Engineer: What is the target?

Analyst: A cyclic nucleotide-binding domain-containing protein from Thermodesulfobacteriota, possibly just one domain of it. The site spans strands, loops and a helix, mixing basic side chains with polar and hydrophobic ones.

Engineer: Here is the target sequence: MTPETLTESEEETRSFLISLPIFDSFNVTELSILAQHMSYVHLQRGEHLFVEGDQGTFMGFVVNGVLEVQKRGDLGENIVLARLTRGSSIGEMALIDKSPRSATVIAKQATTMVTLTDKGFDLLAEKMPTLGIKIIKKIARLLSLNMRRTTSKLADLMQSSH

And the starting design, a 93-residue minibinder: MKVRFYQNDEYIDADFDELEKNGVFEKKLENGNEADLFPNIDQELNIWIIIALYLDGKDFLIEIPYEYSEEEKIEKIKEIVKKLGLSSFEVIE

What kind of evidence do we have?

Analyst: Every structure and binding outcome here is computed, not measured. Each candidate changes the binder and is compared with the incumbent, the best design so far.

Engineer: In the model, does Glu20→Arg with Phe38→Tyr tighten or loosen the complex?

Analyst: It loosens it greatly, leaving no reliable pose. The binder's Phe38, on a strand, lies against target Val66 and Arg83, while its helical Glu20 has no steady contact. An added hydroxyl may fit poorly there, but the two changes can't be separated.

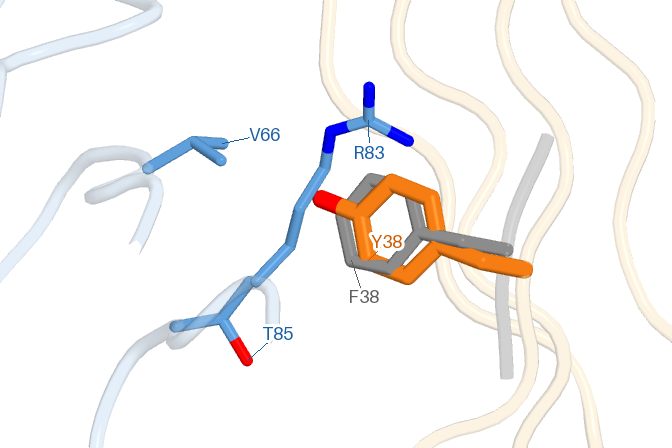
Phe38→Tyr beside target Val66, Arg83 and Thr85, with the old side chain gray, the new one orange and target residues blue. Dashes in these pictures mark polar contacts in a single prediction; the text goes by what most predictions agree on, which may be fewer bonds.

Engineer: Does Glu20→Asp with Glu34→Asn show enhanced predicted affinity?

Analyst: No, diminished. Position 20 still makes no lasting contact. The strand residue Glu34 forms salt bridges with target Arg45 and Lys108, whereas the shorter, neutral asparagine only grazes Lys108. Losing that charge pairing is the likely cost.

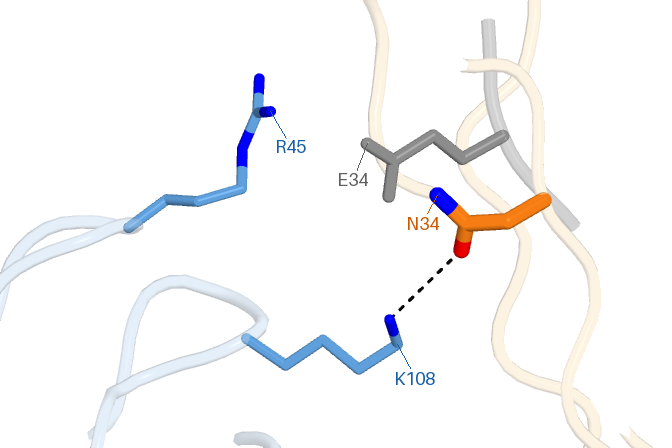
Glu34→Asn with target Arg45 and Lys108.

Engineer: With Asn40→Val and Asp56→Asn, is the binder expected to hold on as well as before?

Analyst: Yes, about as well, though the incumbent stays. Asn40, on a strand, rests against target Thr85, and valine just brushes Thr85 and Arg83. Loop position 56 has no steady contact either way. Neither seems to contribute much in this pose.

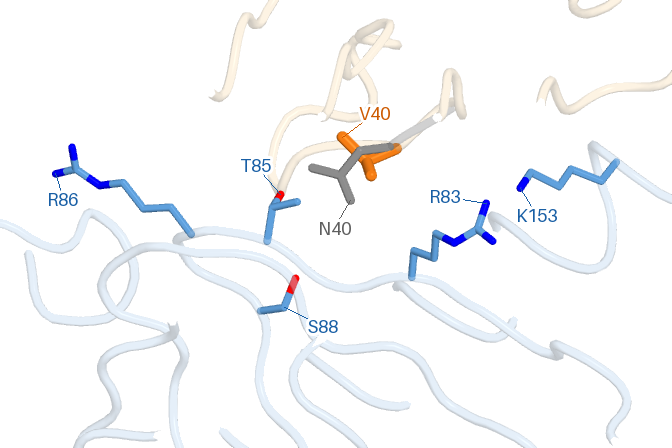
Asn40→Val near target Arg83, Thr85, Arg86 and Ser88.

Engineer: Claim: Ile41→Tyr with Tyr66→Arg binds about as well as the incumbent. True or false?

Analyst: False; it is predicted to bind better and becomes the incumbent. Both are loop positions, and binder residue 66 stays out of steady contact. Tyr41 lies against target Arg149 as isoleucine did, though without the backbone hydrogen bond. Binder Asn40 gains hydrogen bonds to target Ser88 and the Arg86 backbone, while binder Asp59 loses one to the backbone of target Ala110. An aromatic ring may suit arginine's flat cationic group, but neither change is isolated.

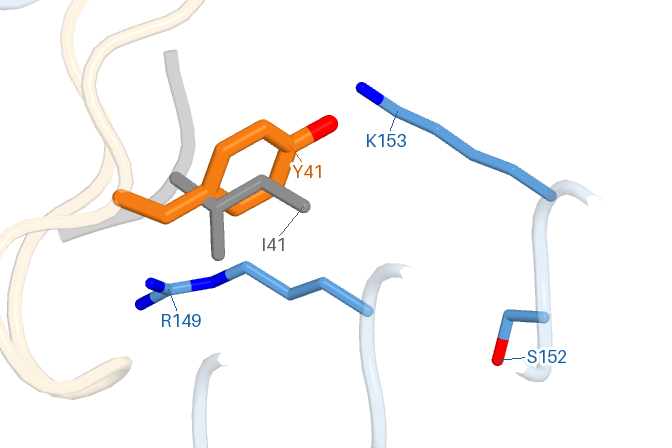
Ile41→Tyr with target Arg149, Ser152 and Lys153.

Engineer: Does Ile50→Gln tighten or loosen the modelled complex?

Analyst: It tightens it, and is carried forward. Both side chains reach from a strand to target Thr85. The binder's Phe38 now touches that threonine too and its Asn40 hydrogen-bonds to it, though its Leu61 leaves target Gly65. A polar amide plausibly suits the threonine hydroxyl better than a hydrocarbon does.

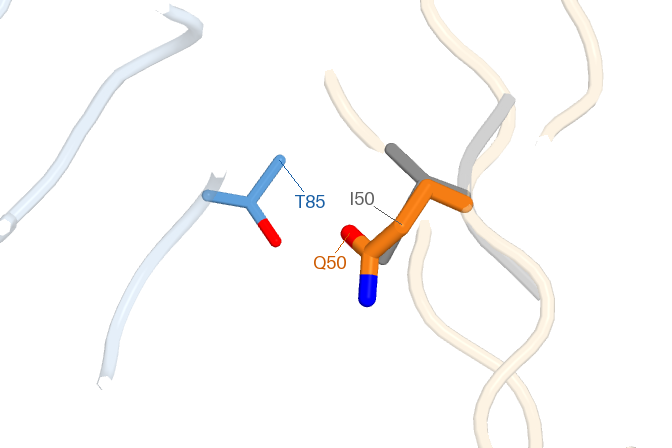
Ile50→Gln with target Thr85.

Engineer: Is predicted affinity enhanced by Phe60→Val?

Analyst: No, greatly diminished. This strand position keeps its backbone hydrogen bond to target Gln109, but binder Asn40 loses its bonds to target Arg86 and Ser88. The ring may support the binder's own fold, and through it the placement of the interface.

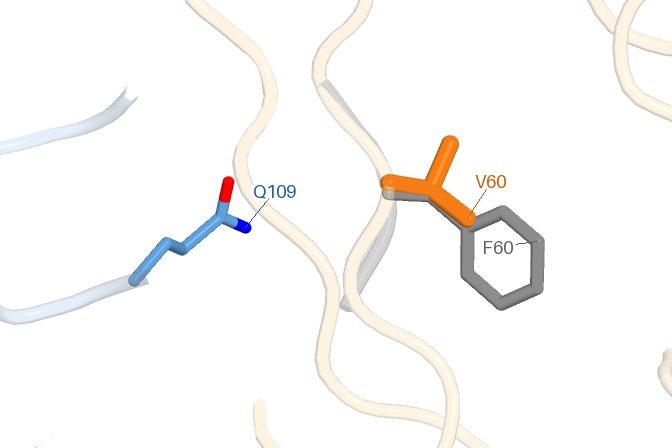
Phe60→Val with target Gln109.

Engineer: Does Phe38→Val with Gln43→His hold on as well in the prediction?

Analyst: No, far less well. Val38 still touches target Arg83 and Thr85, but in the loop His43 lacks glutamine's contact with target Ile22. Binder Asp36 loses its salt bridge to target Lys108, and binder Asn40 its bonds to target Thr85 and Ser88. Either change could be unsettling these neighbours.

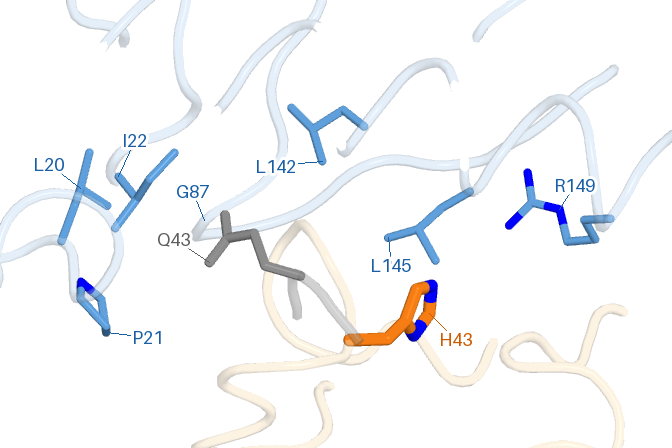
Gln43→His near target Pro21, Ile22, Leu145 and Arg149.

Engineer: Claim: Asn40→Ala with Glu44→Asp binds about as well as the incumbent. True or false?

Analyst: False; it is predicted to bind far worse. In the incumbent, Asn40 hydrogen-bonds to target Thr85, Ser88 and the Arg86 backbone, while the loop's Glu44 pairs with target Arg141 and Arg148 and touches Leu145. Neither replacement keeps a steady contact, and the pose shifts. Alanine has no polar side chain, and aspartate may fall short. Valine was tolerated at 40, but before those hydrogen bonds formed.

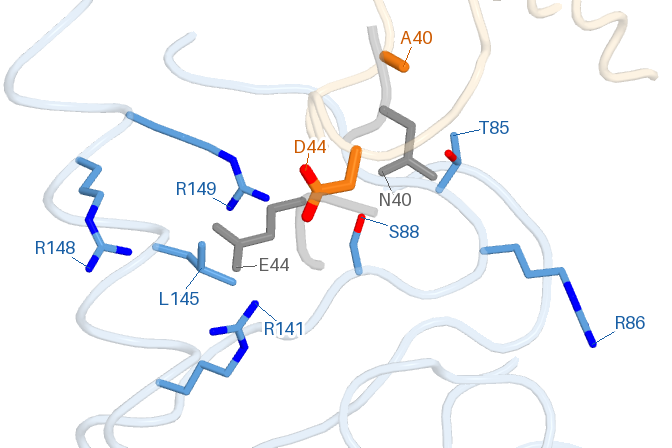
Asn40→Ala and Glu44→Asp with target Thr85, Arg86, Ser88, Arg141, Leu145 and Arg148.

Engineer: Does Asp42→Glu with Gln43→Met tighten or loosen the computed complex?

Analyst: It tightens it, giving a new incumbent. Asp42 lay against target Pro21, and Gln43 against Ile22. Now Glu42 has no steady partner and Met43 takes over Pro21, while binder Asn40 loses its bond to target Ser88. Flexible, hydrophobic methionine plausibly suits the proline ring, though the gain belongs to the pair.

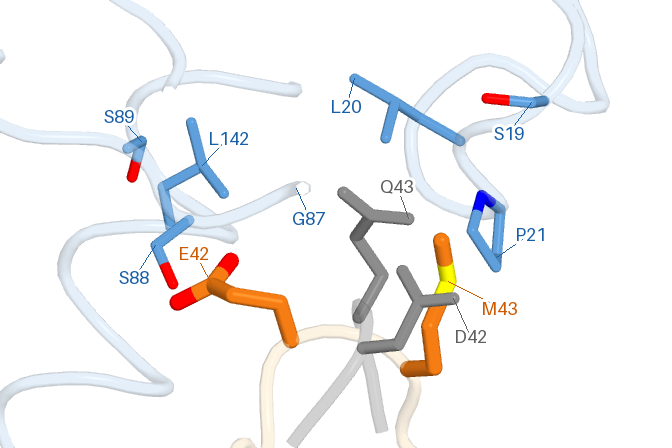
Gln43→Met and Asp42→Glu near target Leu20, Pro21 and Ser88, with the old binder laid onto the new pose.

Engineer: Does Glu26→Lys with Asp59→Asn show enhanced affinity in the model?

Analyst: No, sharply diminished, with no dependable pose. Both acids sit on strands: Glu26 forms a salt bridge with target Arg83, and Asp59 with target Arg45 while touching Gln109. Reversing one charge and erasing the other probably removes two anchors.

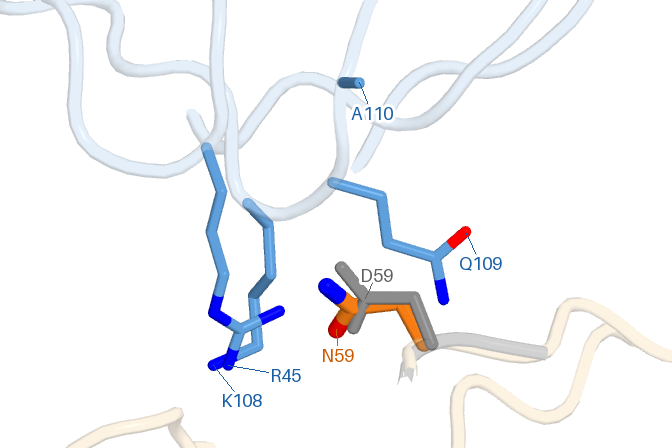
Asp59→Asn with target Arg45, Lys108 and Gln109, the variant laid onto the earlier design's pose.

Engineer: Would Glu26→Asp with Glu42→Ile be expected to hold on as well as before?

Analyst: No, much less well; the model can't place it with confidence. Aspartate keeps the charge but may be too short to meet target Arg83 as glutamate does. Glu42 had no steady contact to lose, though a branched hydrophobic residue could disturb its loop.

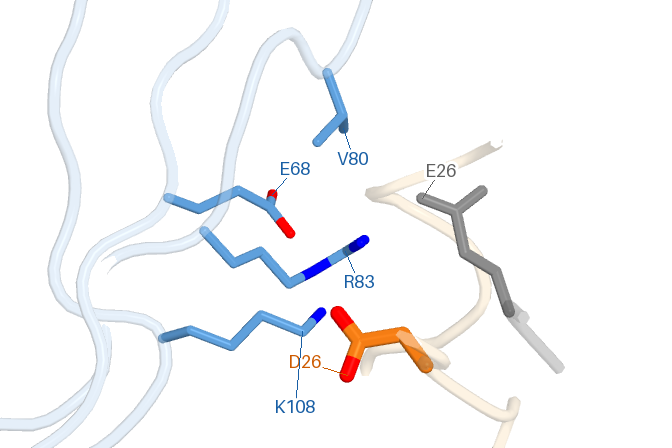
Glu26→Asp near target Val80, Arg83 and Lys108, the variant laid onto the earlier design's pose.

Engineer: Claim: Glu26→Arg with Glu44→Lys matches the incumbent. True or false?

Analyst: False; predicted binding is far weaker. Arg26 still touches target Arg83, but like charges replace the salt bridge. Position 44 leaves target Leu145 for Ser19 and Pro21, where lysine pairs with target Asp24 and bonds to the Ile18 backbone. Binder Tyr41 also loses target Arg149. The new contacts apparently don't repay the repulsion and losses.

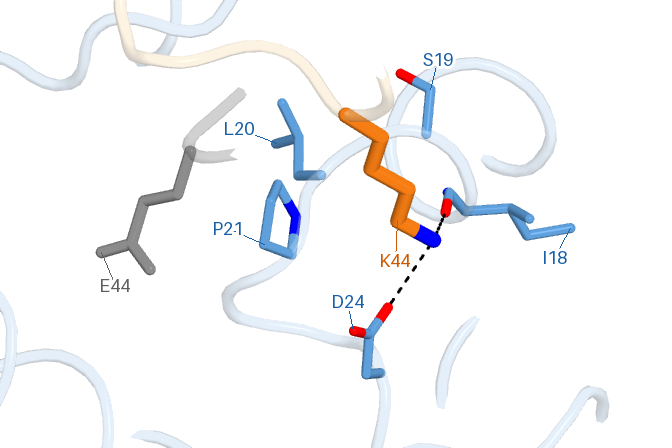
Glu44→Lys with target Ile18, Ser19, Pro21 and Asp24, the old binder laid onto the new pose.

Engineer: In the model, does Tyr41→Arg with Glu44→Ile tighten or loosen the complex?

Analyst: It loosens it severely, and no credible pose emerges. Tyr41 lay against target Arg149, and Glu44 against Leu145. Adding a positive charge and removing a negative one probably both sit badly beside this arginine-rich helix.

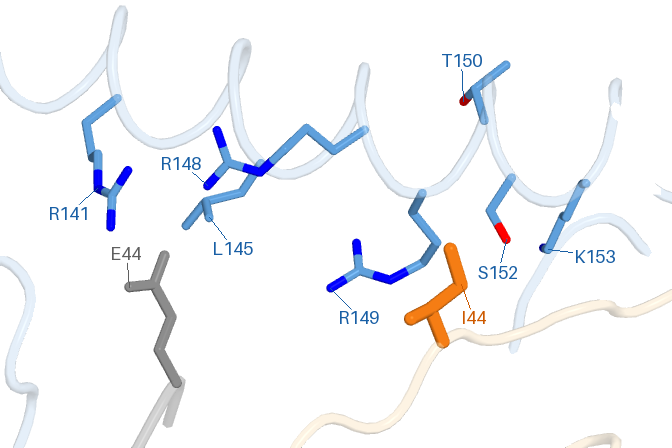
Glu44→Ile near target Arg141, Leu145, Arg148 and Arg149, the variant laid onto the earlier design's pose.

Engineer: Is computed affinity enhanced by Val24→Ala with Tyr41→Glu?

Analyst: No, greatly diminished. Loop position 24 loses its faint touch on target Arg83. Glu41 gains a salt bridge to target Lys153 and a backbone hydrogen bond to Arg149, but no longer lies against that arginine. Binder Gln50 also loses a hydrogen bond it makes to target Thr85 in the incumbent. Packing may matter more than charge at 41, though Ala24 could share the blame.

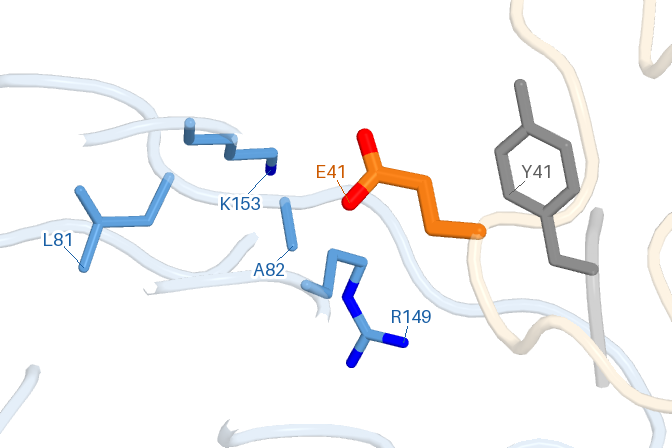
Tyr41→Glu with target Arg149 and Lys153, the old binder laid onto the new pose.

Engineer: Does Tyr41→Gln with Glu42→Leu keep its predicted hold?

Analyst: No, it holds on less well. Gln41 stays against target Arg149 and adds a hydrogen bond, while Leu42 gains contact with target Pro21 and Gly87. Those contacts don't explain the decline; losing the aromatic ring might.

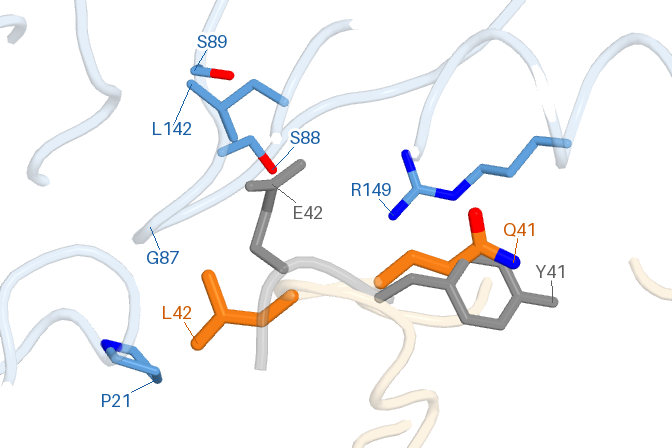
Glu42→Leu and Tyr41→Gln with target Pro21, Gly87 and Arg149.

Engineer: Claim: the Phe60→Arg variant and the incumbent bind about equally. True or false?

Analyst: False; it is predicted to bind far worse, with no trustworthy pose. Phe60 bonds to target Gln109 through its backbone, which arginine could also supply. As with valine, I infer that the ring has a structural role.

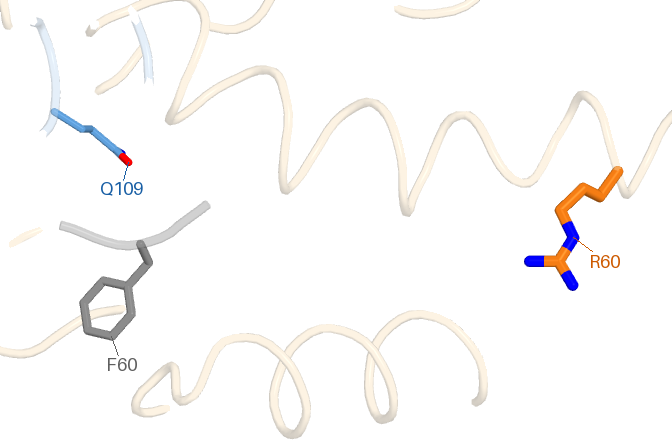
Phe60→Arg with target Gln109, the variant laid onto the earlier design's pose.

Engineer: Which design comes out best overall?

Analyst: The one carrying Ile41→Tyr, Asp42→Glu, Gln43→Met, Ile50→Gln and Tyr66→Arg. It is predicted to bind far better than the start, with a confidently modelled interface.

Its sequence is: MKVRFYQNDEYIDADFDELEKNGVFEKKLENGNEADLFPNYEMELNIWIQIALYLDGKDFLIEIPREYSEEEKIEKIKEIVKKLGLSSFEVIE

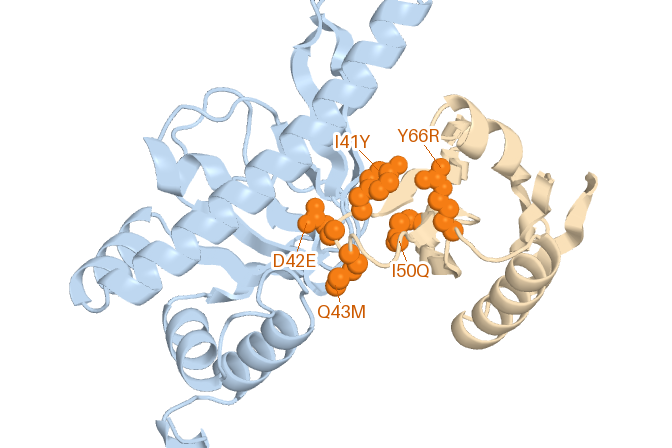
The whole final complex, with the target pale blue, the binder pale orange and side chains that differ from the start as orange spheres.

Engineer: So what does this target want from a binder?

Analyst: The predictions favor acidic strands facing its basic residues: binder Glu26 and Asp36 at target Arg83, Glu34 and Asp36 at Lys108, and Asp59 at Arg45. Around target Thr85, they favor the binder's Asn40 and Gln50 amides for hydrogen bonding, with Phe38 packed alongside. In the binder's loop, they favor aromatic Tyr41 on target Arg149, hydrophobic Met43 on Pro21, and Glu44 by Leu145 on the basic helix. Binder Tyr54 and Leu61 add packing on target Arg45 and Val66, and Phe60 seems to need its ring, although its bond to the target uses only backbone.

They disfavor positive charge at binder positions 26, 41 and 44, shortening or neutralizing the interface acids, and replacing either of those phenylalanines. Apart from positions 50 and 60, the evidence comes from paired changes, so individual preferences remain inferences.